Engineer: The target is a PTS EIIA type-4 domain-containing protein from an Acidobacteriota bacterium.

Target sequence: MFRRPRAAAAPQVRLSCAVGSWEVGRLTGALIVTHGNLAYELLNAARQIEADVTGIEAVPLEWSDTVDEAREKIAAGLAKLGPDRGVIIFTDMFGGTPSNISLSFLDLGRVEIVTGVNLPMIVKFAMMKQEAKDVATLAHVISEKGSKAIRVASDFLAAV

Starting minibinder: MTEEEKREQARIYMHEVTRLSVKWFVLEDDDPERAQAYKETLKEVLKEFIEELPDDPSVQKFASKMLEHANNDEDHDDVMRGVRKDVFL

The predicted pose of the binder on its target:
Amino acid sequence: MFRRPRAAAAPQVRLSCAVGSWEVGRLTGALIVTHGNLAYELLNAARQIEADVTGIEAVPLEWSDTVDEAREKIAAGLAKLGPDRGVIIFTDMFGGTPSNISLSFLDLGRVEIVTGVNLPMIVKFAMMKQEAKDVATLAHVISEKGSKAIRVASDFLAAV
Amino acid sequence: MTEEEKREQARIYMHEVTRLSVKWFVLEDDDPERAQAYKETLKEVLKEFIEELPDDPSVQKFASKMLEHANNDEDHDDVMRGVRKDVFL
């Protein structure tokens, strides 16, 4: 009862994912590539908000990884997502090792990189991956929402 | 309900309110139909929260003010700004 409020039993709301599930393999996937276990924690937190995180892989890099070791981990993550799909690689900071090594995988129209990942970005990806028309458009709208999620509280309250 | 049962019920509702609020936020600029559906569901969950925990003043204040702002046909930012001003400041 508690996990299904009485109001949720109301008439069917609009189906959020009207496209059939058999098209999942053609949808954009994501890697979360970070220093240390931040990738796992972002995915775990996102799962608490949106249970369907299929197509998102966490790729933590060790501080001791060589460039080749990090590249191999990212390549393995891409392989887990499967071939012939668009991918967004989310990295923890601009100019950090995850971002720099990820650049070797940049492939316009298929693989894009979004830096400075935050939790709203991962949640938005999980909810829009089935509706994306192309990787570049999805990467841009996610980056924009991630930026809008970053506020200085006093500035936000004063804008009223 | 016992006091422990009331706390657990409040945790369940707060988790659901948080989930619906985040989904509304991430969708409202680019998928307004789904965003609106989450906003409407959030309003219904807030009504149930108020009804299920009538003796909890913090719940009553938080949930009633959030519902009031959500009913004003405002976007997510405006609702949260109102809630923070009325409930937490």

Analyst: Every structure and outcome here is computed, with effects judged by a prediction model's interface score and nothing measured in a lab.

Engineer: What does K23N+Y38I+V45M+R81Y do to the binder?

Analyst: The modelled interface deteriorates sharply, and the binder has no reliable placement. In the parent, Lys23 on helix 1 forms a salt bridge with target Glu50 and lies against target Ile49 and Met127. On helix 2, Tyr38 also meets target Met127, and Val45 meets target Pro5. Arg81 on helix 4 rests on target Phe156 and Leu157. Asparagine lacks lysine's charge and reach, but any of these swaps could contribute.

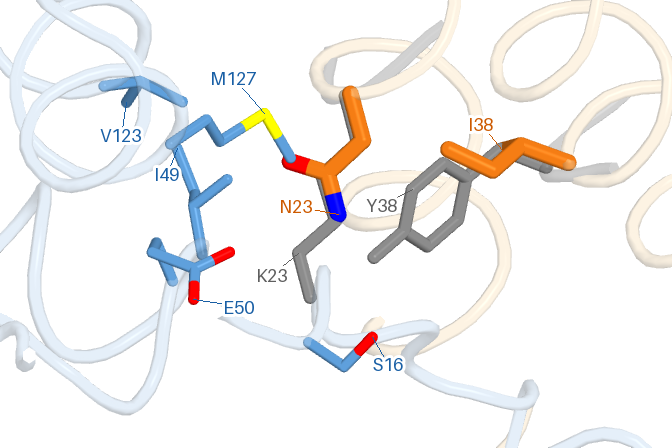
K23N and Y38I near target Ile49, Glu50 and Met127, with old side chains gray, new ones orange and target residues blue. In every panel, a dashed line is a polar contact in that particular model; a bond that most other predictions lack is treated as absent in the text.

Engineer: How about L27E+D29E+D30N+D77N?

Analyst: It is far less likely to bind, by the model, and yields no trustworthy structure. Binder Leu27 normally sits against target Met127 and Met128, a greasy surface ill suited to glutamate. In the following loop, Asp29 pairs with target Lys145 and Lys148, and Asp30 with target Lys124, while Asp77 on helix 4 pairs with target Arg151. Neutralizing Asp30 and Asp77 plausibly adds to the damage.

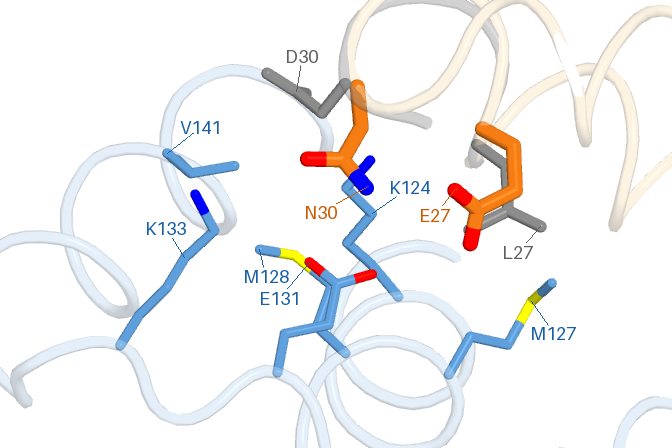
D30N and L27E beside target Lys124, Met127, Met128 and Val141.

Engineer: And I12M alone?

Analyst: The score is essentially level, so the parent stays. Ile12, on helix 1, touches target Phe2, whereas methionine finds no lasting partner. Binder Glu48 also slips off target Pro5. These contacts with the target's N-terminal end seem to count for little.

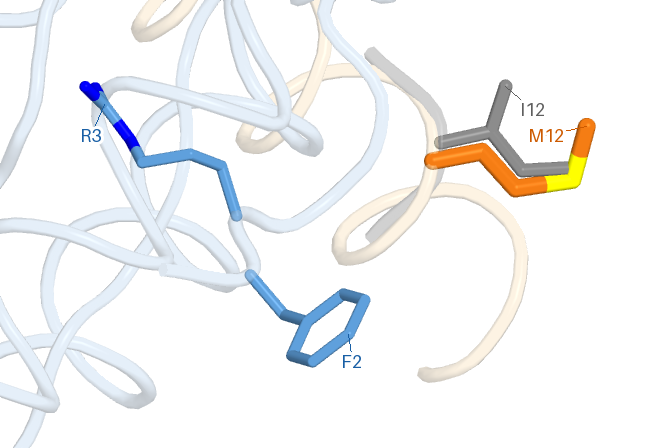
I12M near target Phe2 and Arg3.

Engineer: What happens with R19Y+K23V+V26N?

Analyst: The predicted effect is strongly negative, with no dependable binding arrangement. All these positions line helix 1. The parent's Arg19 lies on target Ile49 and hydrogen-bonds to its backbone, while Val26 nestles among target Pro120, Val123 and Lys124. Asparagine brings a polar group to that largely nonpolar spot, and valine at 23 cannot pair with target Glu50. Both are plausible costs, though neither is isolated.

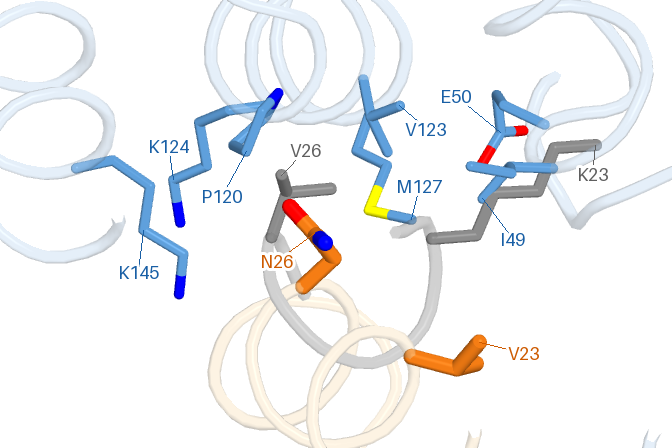
V26N and K23V among target Ile49, Glu50, Pro120, Val123 and Lys124.

Engineer: Where does E28R+R34G+E44Q+D77E land?

Analyst: It is far inferior by the score, and its position on the target is uncertain. Binder Glu28 and Glu44 only graze the target, but Arg34 on helix 2 pairs with target Glu131 and hydrogen-bonds to the backbone of target Met127. Glycine removes that side chain and may loosen the helix. Glutamate at 77 keeps the charge facing target Arg151 but changes its reach.

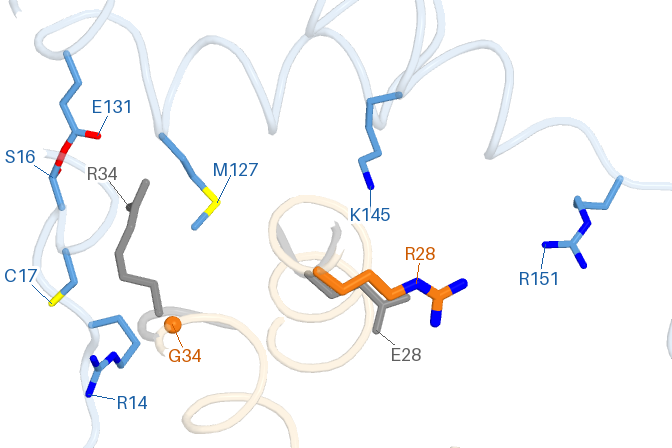
R34G and E28R, with target Met127, Glu131 and Lys145 among the residues shown.

Engineer: What about H15Y+E33H+E48A+E52S?

Analyst: The predicted effect is about neutral, and the parent is retained. Tyr15 keeps histidine's hydrogen bond to the backbone of target Gln48, and position 33 has no stable contact either way. On helix 2, Ala48 gives up glutamate's hold on target Pro5, Arg6 and Ala7, and Ser52 loses a salt bridge to target Arg6. The binder shifts, pairing its Glu28 with target Lys145 and bringing its Phe62 onto target Phe156, which may offset the losses.

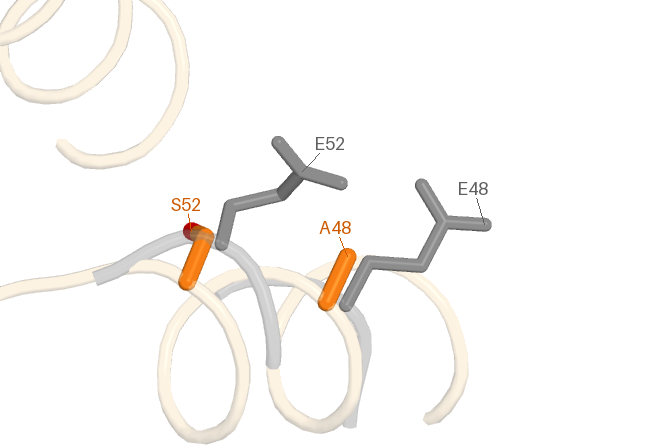
E48A and E52S with the old binder overlaid on the new pose and no target residue near enough to appear.

Engineer: What does E28K do by itself?

Analyst: It is less likely to bind, by the model. At the end of helix 1, either side chain only brushes target Lys145, but lysine adds positive charge beside it, so repulsion is a reasonable guess. Binder Asp30, Asp77 and Leu89 also lose contact with target Val141, Arg151 and Leu157, respectively. The local contact doesn't explain those wider changes.

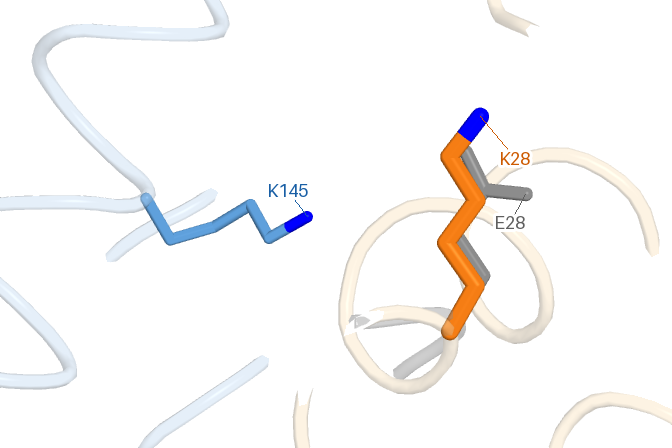
E28K next to target Lys145.

Engineer: How does R19I+D29Y+R81N fare?

Analyst: The modelled interface deteriorates badly, leaving no credible placement. Unlike the parent's arginine, Ile19 has no side-chain donor for the backbone of target Ile49. Tyr29 lacks the charge that suits target Lys145 and Lys148. Asn81 may be too short to copy arginine, which covers target Phe156 and hydrogen-bonds to its backbone. Their separate costs are unknown.

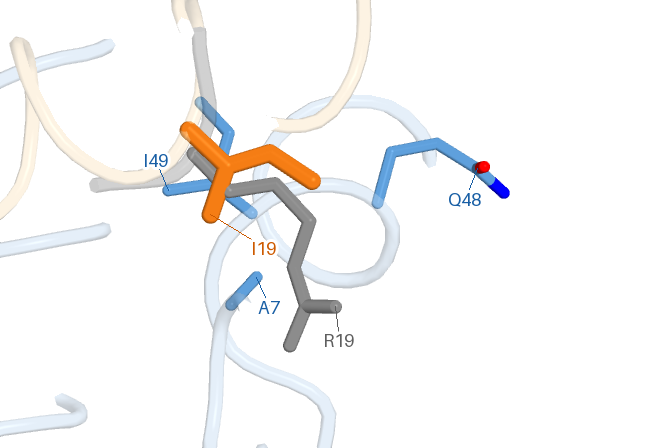
R19I near target Ala7, Gln48 and Ile49.

Engineer: And E48P, in helix 2?

Analyst: The score hardly moves, and the swap isn't kept. Proline drops glutamate's contacts with target Pro5, Arg6 and Ala7, and binder Ile12 leaves target Phe2. Proline often disrupts helices, so this tolerance, together with the earlier alanine, suggests that position 48 contributes little.

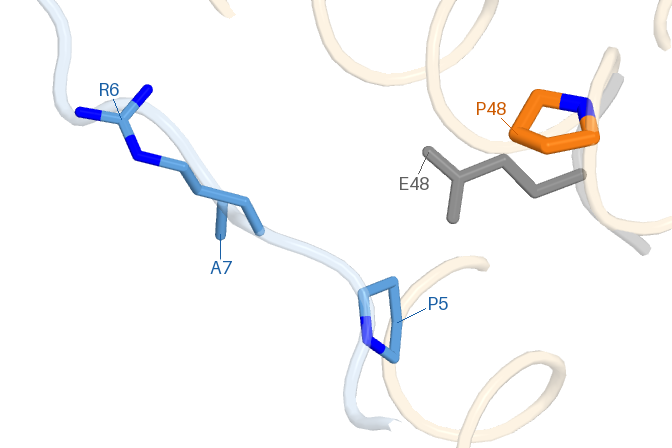
E48P alongside target Pro5, Arg6 and Ala7.

Engineer: What comes of K23R+D29T+R34E+E51N?

Analyst: A large negative effect is predicted, and the binder cannot be placed with confidence. Arg23 preserves the charge facing target Glu50, but Glu34 puts an acid where arginine paired with target Glu131. Thr29 removes the charge that pairs with the target's lysines, and Asn51 removes the one facing target Arg6. Poorer charge matching is a likely cause, so this says little about Arg23 itself.

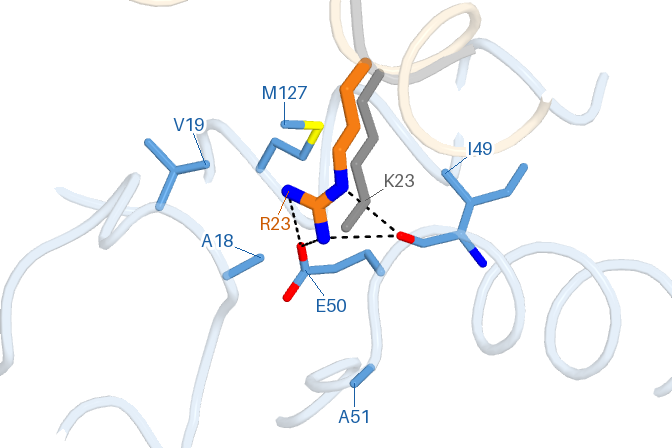
K23R beside target Ile49, Glu50 and Met127.

Engineer: How about I12V+V26R+E44V?

Analyst: This variant is much inferior by the score and has no reliable structure. Binder position 12 has already tolerated losing its contact, and Glu44 merely skims target Ala7. Suspicion therefore falls on Arg26, a long, charged side chain where a compact valine fits against target Pro120, Val123 and Lys124. That remains an inference.

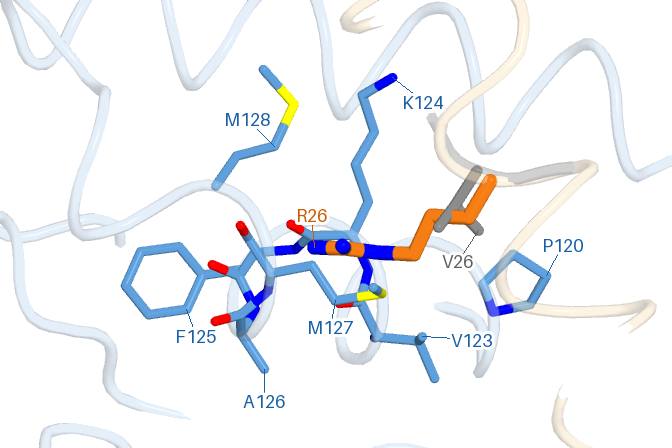
V26R near target Pro120, Val123 and Lys124, with the variant overlaid on the earlier design's pose.

Engineer: What does Q9L do?

Analyst: The modelled interface improves, and this variant becomes the parent. Position 9 on helix 1 touches target Phe2 before and after, and nonpolar leucine probably suits that ring better than glutamine. Binder Ile12 takes over from Val45 against target Pro5, and Arg81 gains a hydrogen bond to the backbone of target Ala159. The gain comes despite binder Arg19 moving close to the like-charged target Arg4.

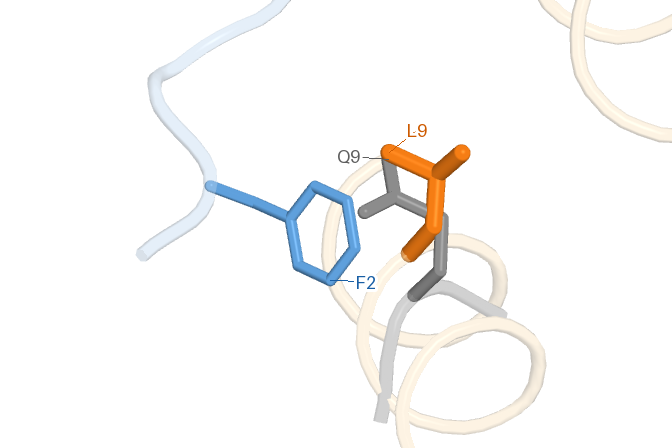
Q9L against target Phe2.

Engineer: On that parent, what about F25Y+D31R+R84W?

Analyst: It is more likely to bind, by the model, so these swaps carry forward. On helix 1, Tyr25 keeps phenylalanine's contacts with target Lys145 and Ala149 and adds a hydrogen bond to target Arg151. In the loop, Asp31 sat near the like-charged target Glu131, whereas Arg31 forms a salt bridge with it. On helix 4, Arg84 touched only target Phe156, but tryptophan's broad ring also covers target Ala153 and Leu157. Each change makes chemical sense, though none can be credited alone.

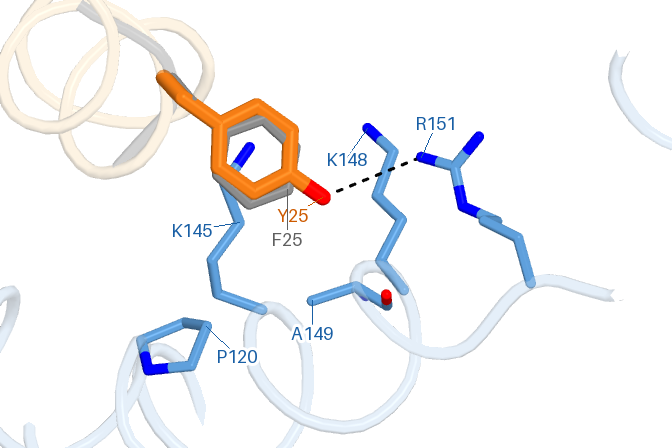
F25Y among target Lys145, Ala149 and Arg151.

Engineer: And K23I+L27I+R34V?

Analyst: The predicted effect is heavily negative, so the parent stands. Binder Ile23 still lies against target Ile49 and Met127, but loses the salt bridge to target Glu50 and a hydrogen bond to the Ile49 backbone. Ile27 keeps leucine's contact with target Met127. Val34 loses arginine's bonds to target Glu131 and Met127, and only grazes target Leu15. Much of the nonpolar contact survives, which suggests that the lost polar interactions matter.

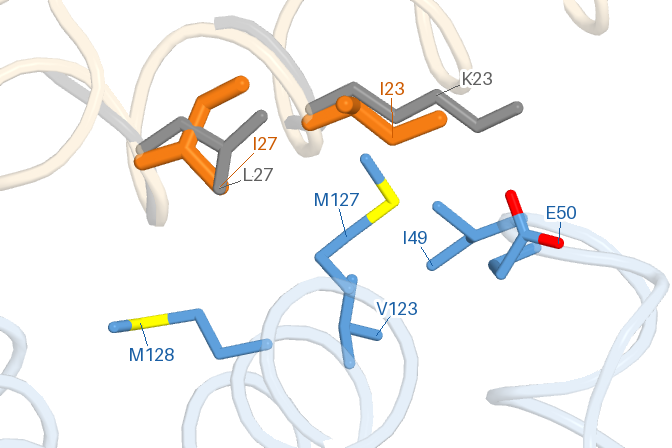
K23I and L27I near target Ile49, Glu50, Met127 and Met128.

Engineer: What happens with K6L+L20F+E52M+D73L?

Analyst: It is superior by the score and becomes the parent. On helix 1, Leu20 had no stable partner, while the larger phenylalanine reaches target Ala8. Met52 gives up the salt bridge to target Arg6, and binder Arg19 loses a hydrogen bond to target Gln48. Positions 6 and 73 make no lasting target contact before or after. Phe20 may help, but the contacts don't establish which swap is responsible.

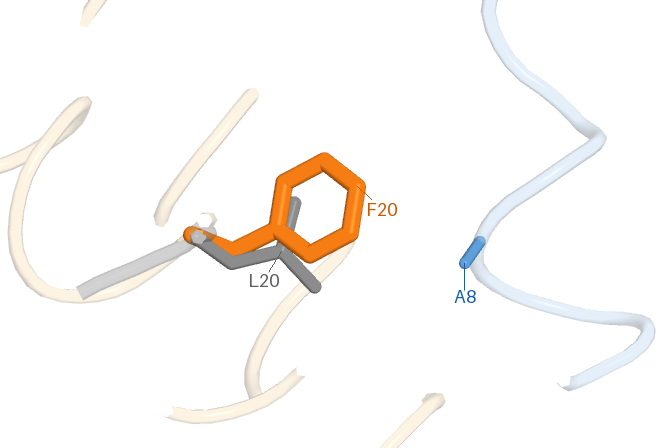
L20F beside target Ala8.

Engineer: Which design is best overall?

Analyst: That latest parent, carrying K6L+Q9L+L20F+F25Y+D31R+E52M+D73L+R84W. It is far superior to the start by the score, and its interface is predicted with confidence.

Final sequence: MTEEELRELARIYMHEVTRFSVKWYVLEDDRPERAQAYKETLKEVLKEFIEMLPDDPSVQKFASKMLEHANNLEDHDDVMRGVWKDVFL

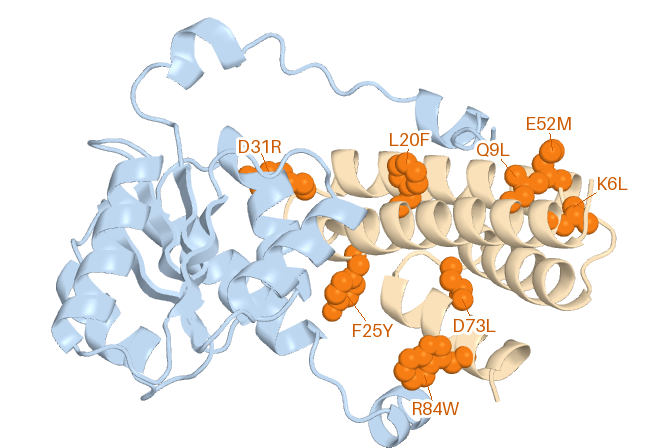
The final complex, with the target pale blue, the binder pale orange and side chains that differ from the start as orange spheres.

Engineer: So what does this target want from a binder?

Analyst: The predictions favor a nonpolar core along helix 1, bordered by matching charges. That means a compact valine at 26, leucine at 27, and an aromatic at 25, where tyrosine also reaches target Arg151. Binder Arg19 bonds to the backbone of target Ile49. Positive side chains suit 23, facing target Glu50, and 31 and 34, facing target Glu131. Acids suit 29, 30 and 77, opposite the target's lysines and Arg151.

On helix 4, the predictions favor Arg81 and Trp84 over target Phe156 and Leu157. Near the target's N-terminus they favor Leu9 and possibly Phe20, while binder positions 12, 48 and 52 appear forgiving. They disfavor lysine at 28, polar or charged replacements at 26 and 27, and stripping the charges from 23, 29 and 34. Only the preferences at 9 and 28 rest on isolated swaps; the other preferences are inferred from combinations and contacts.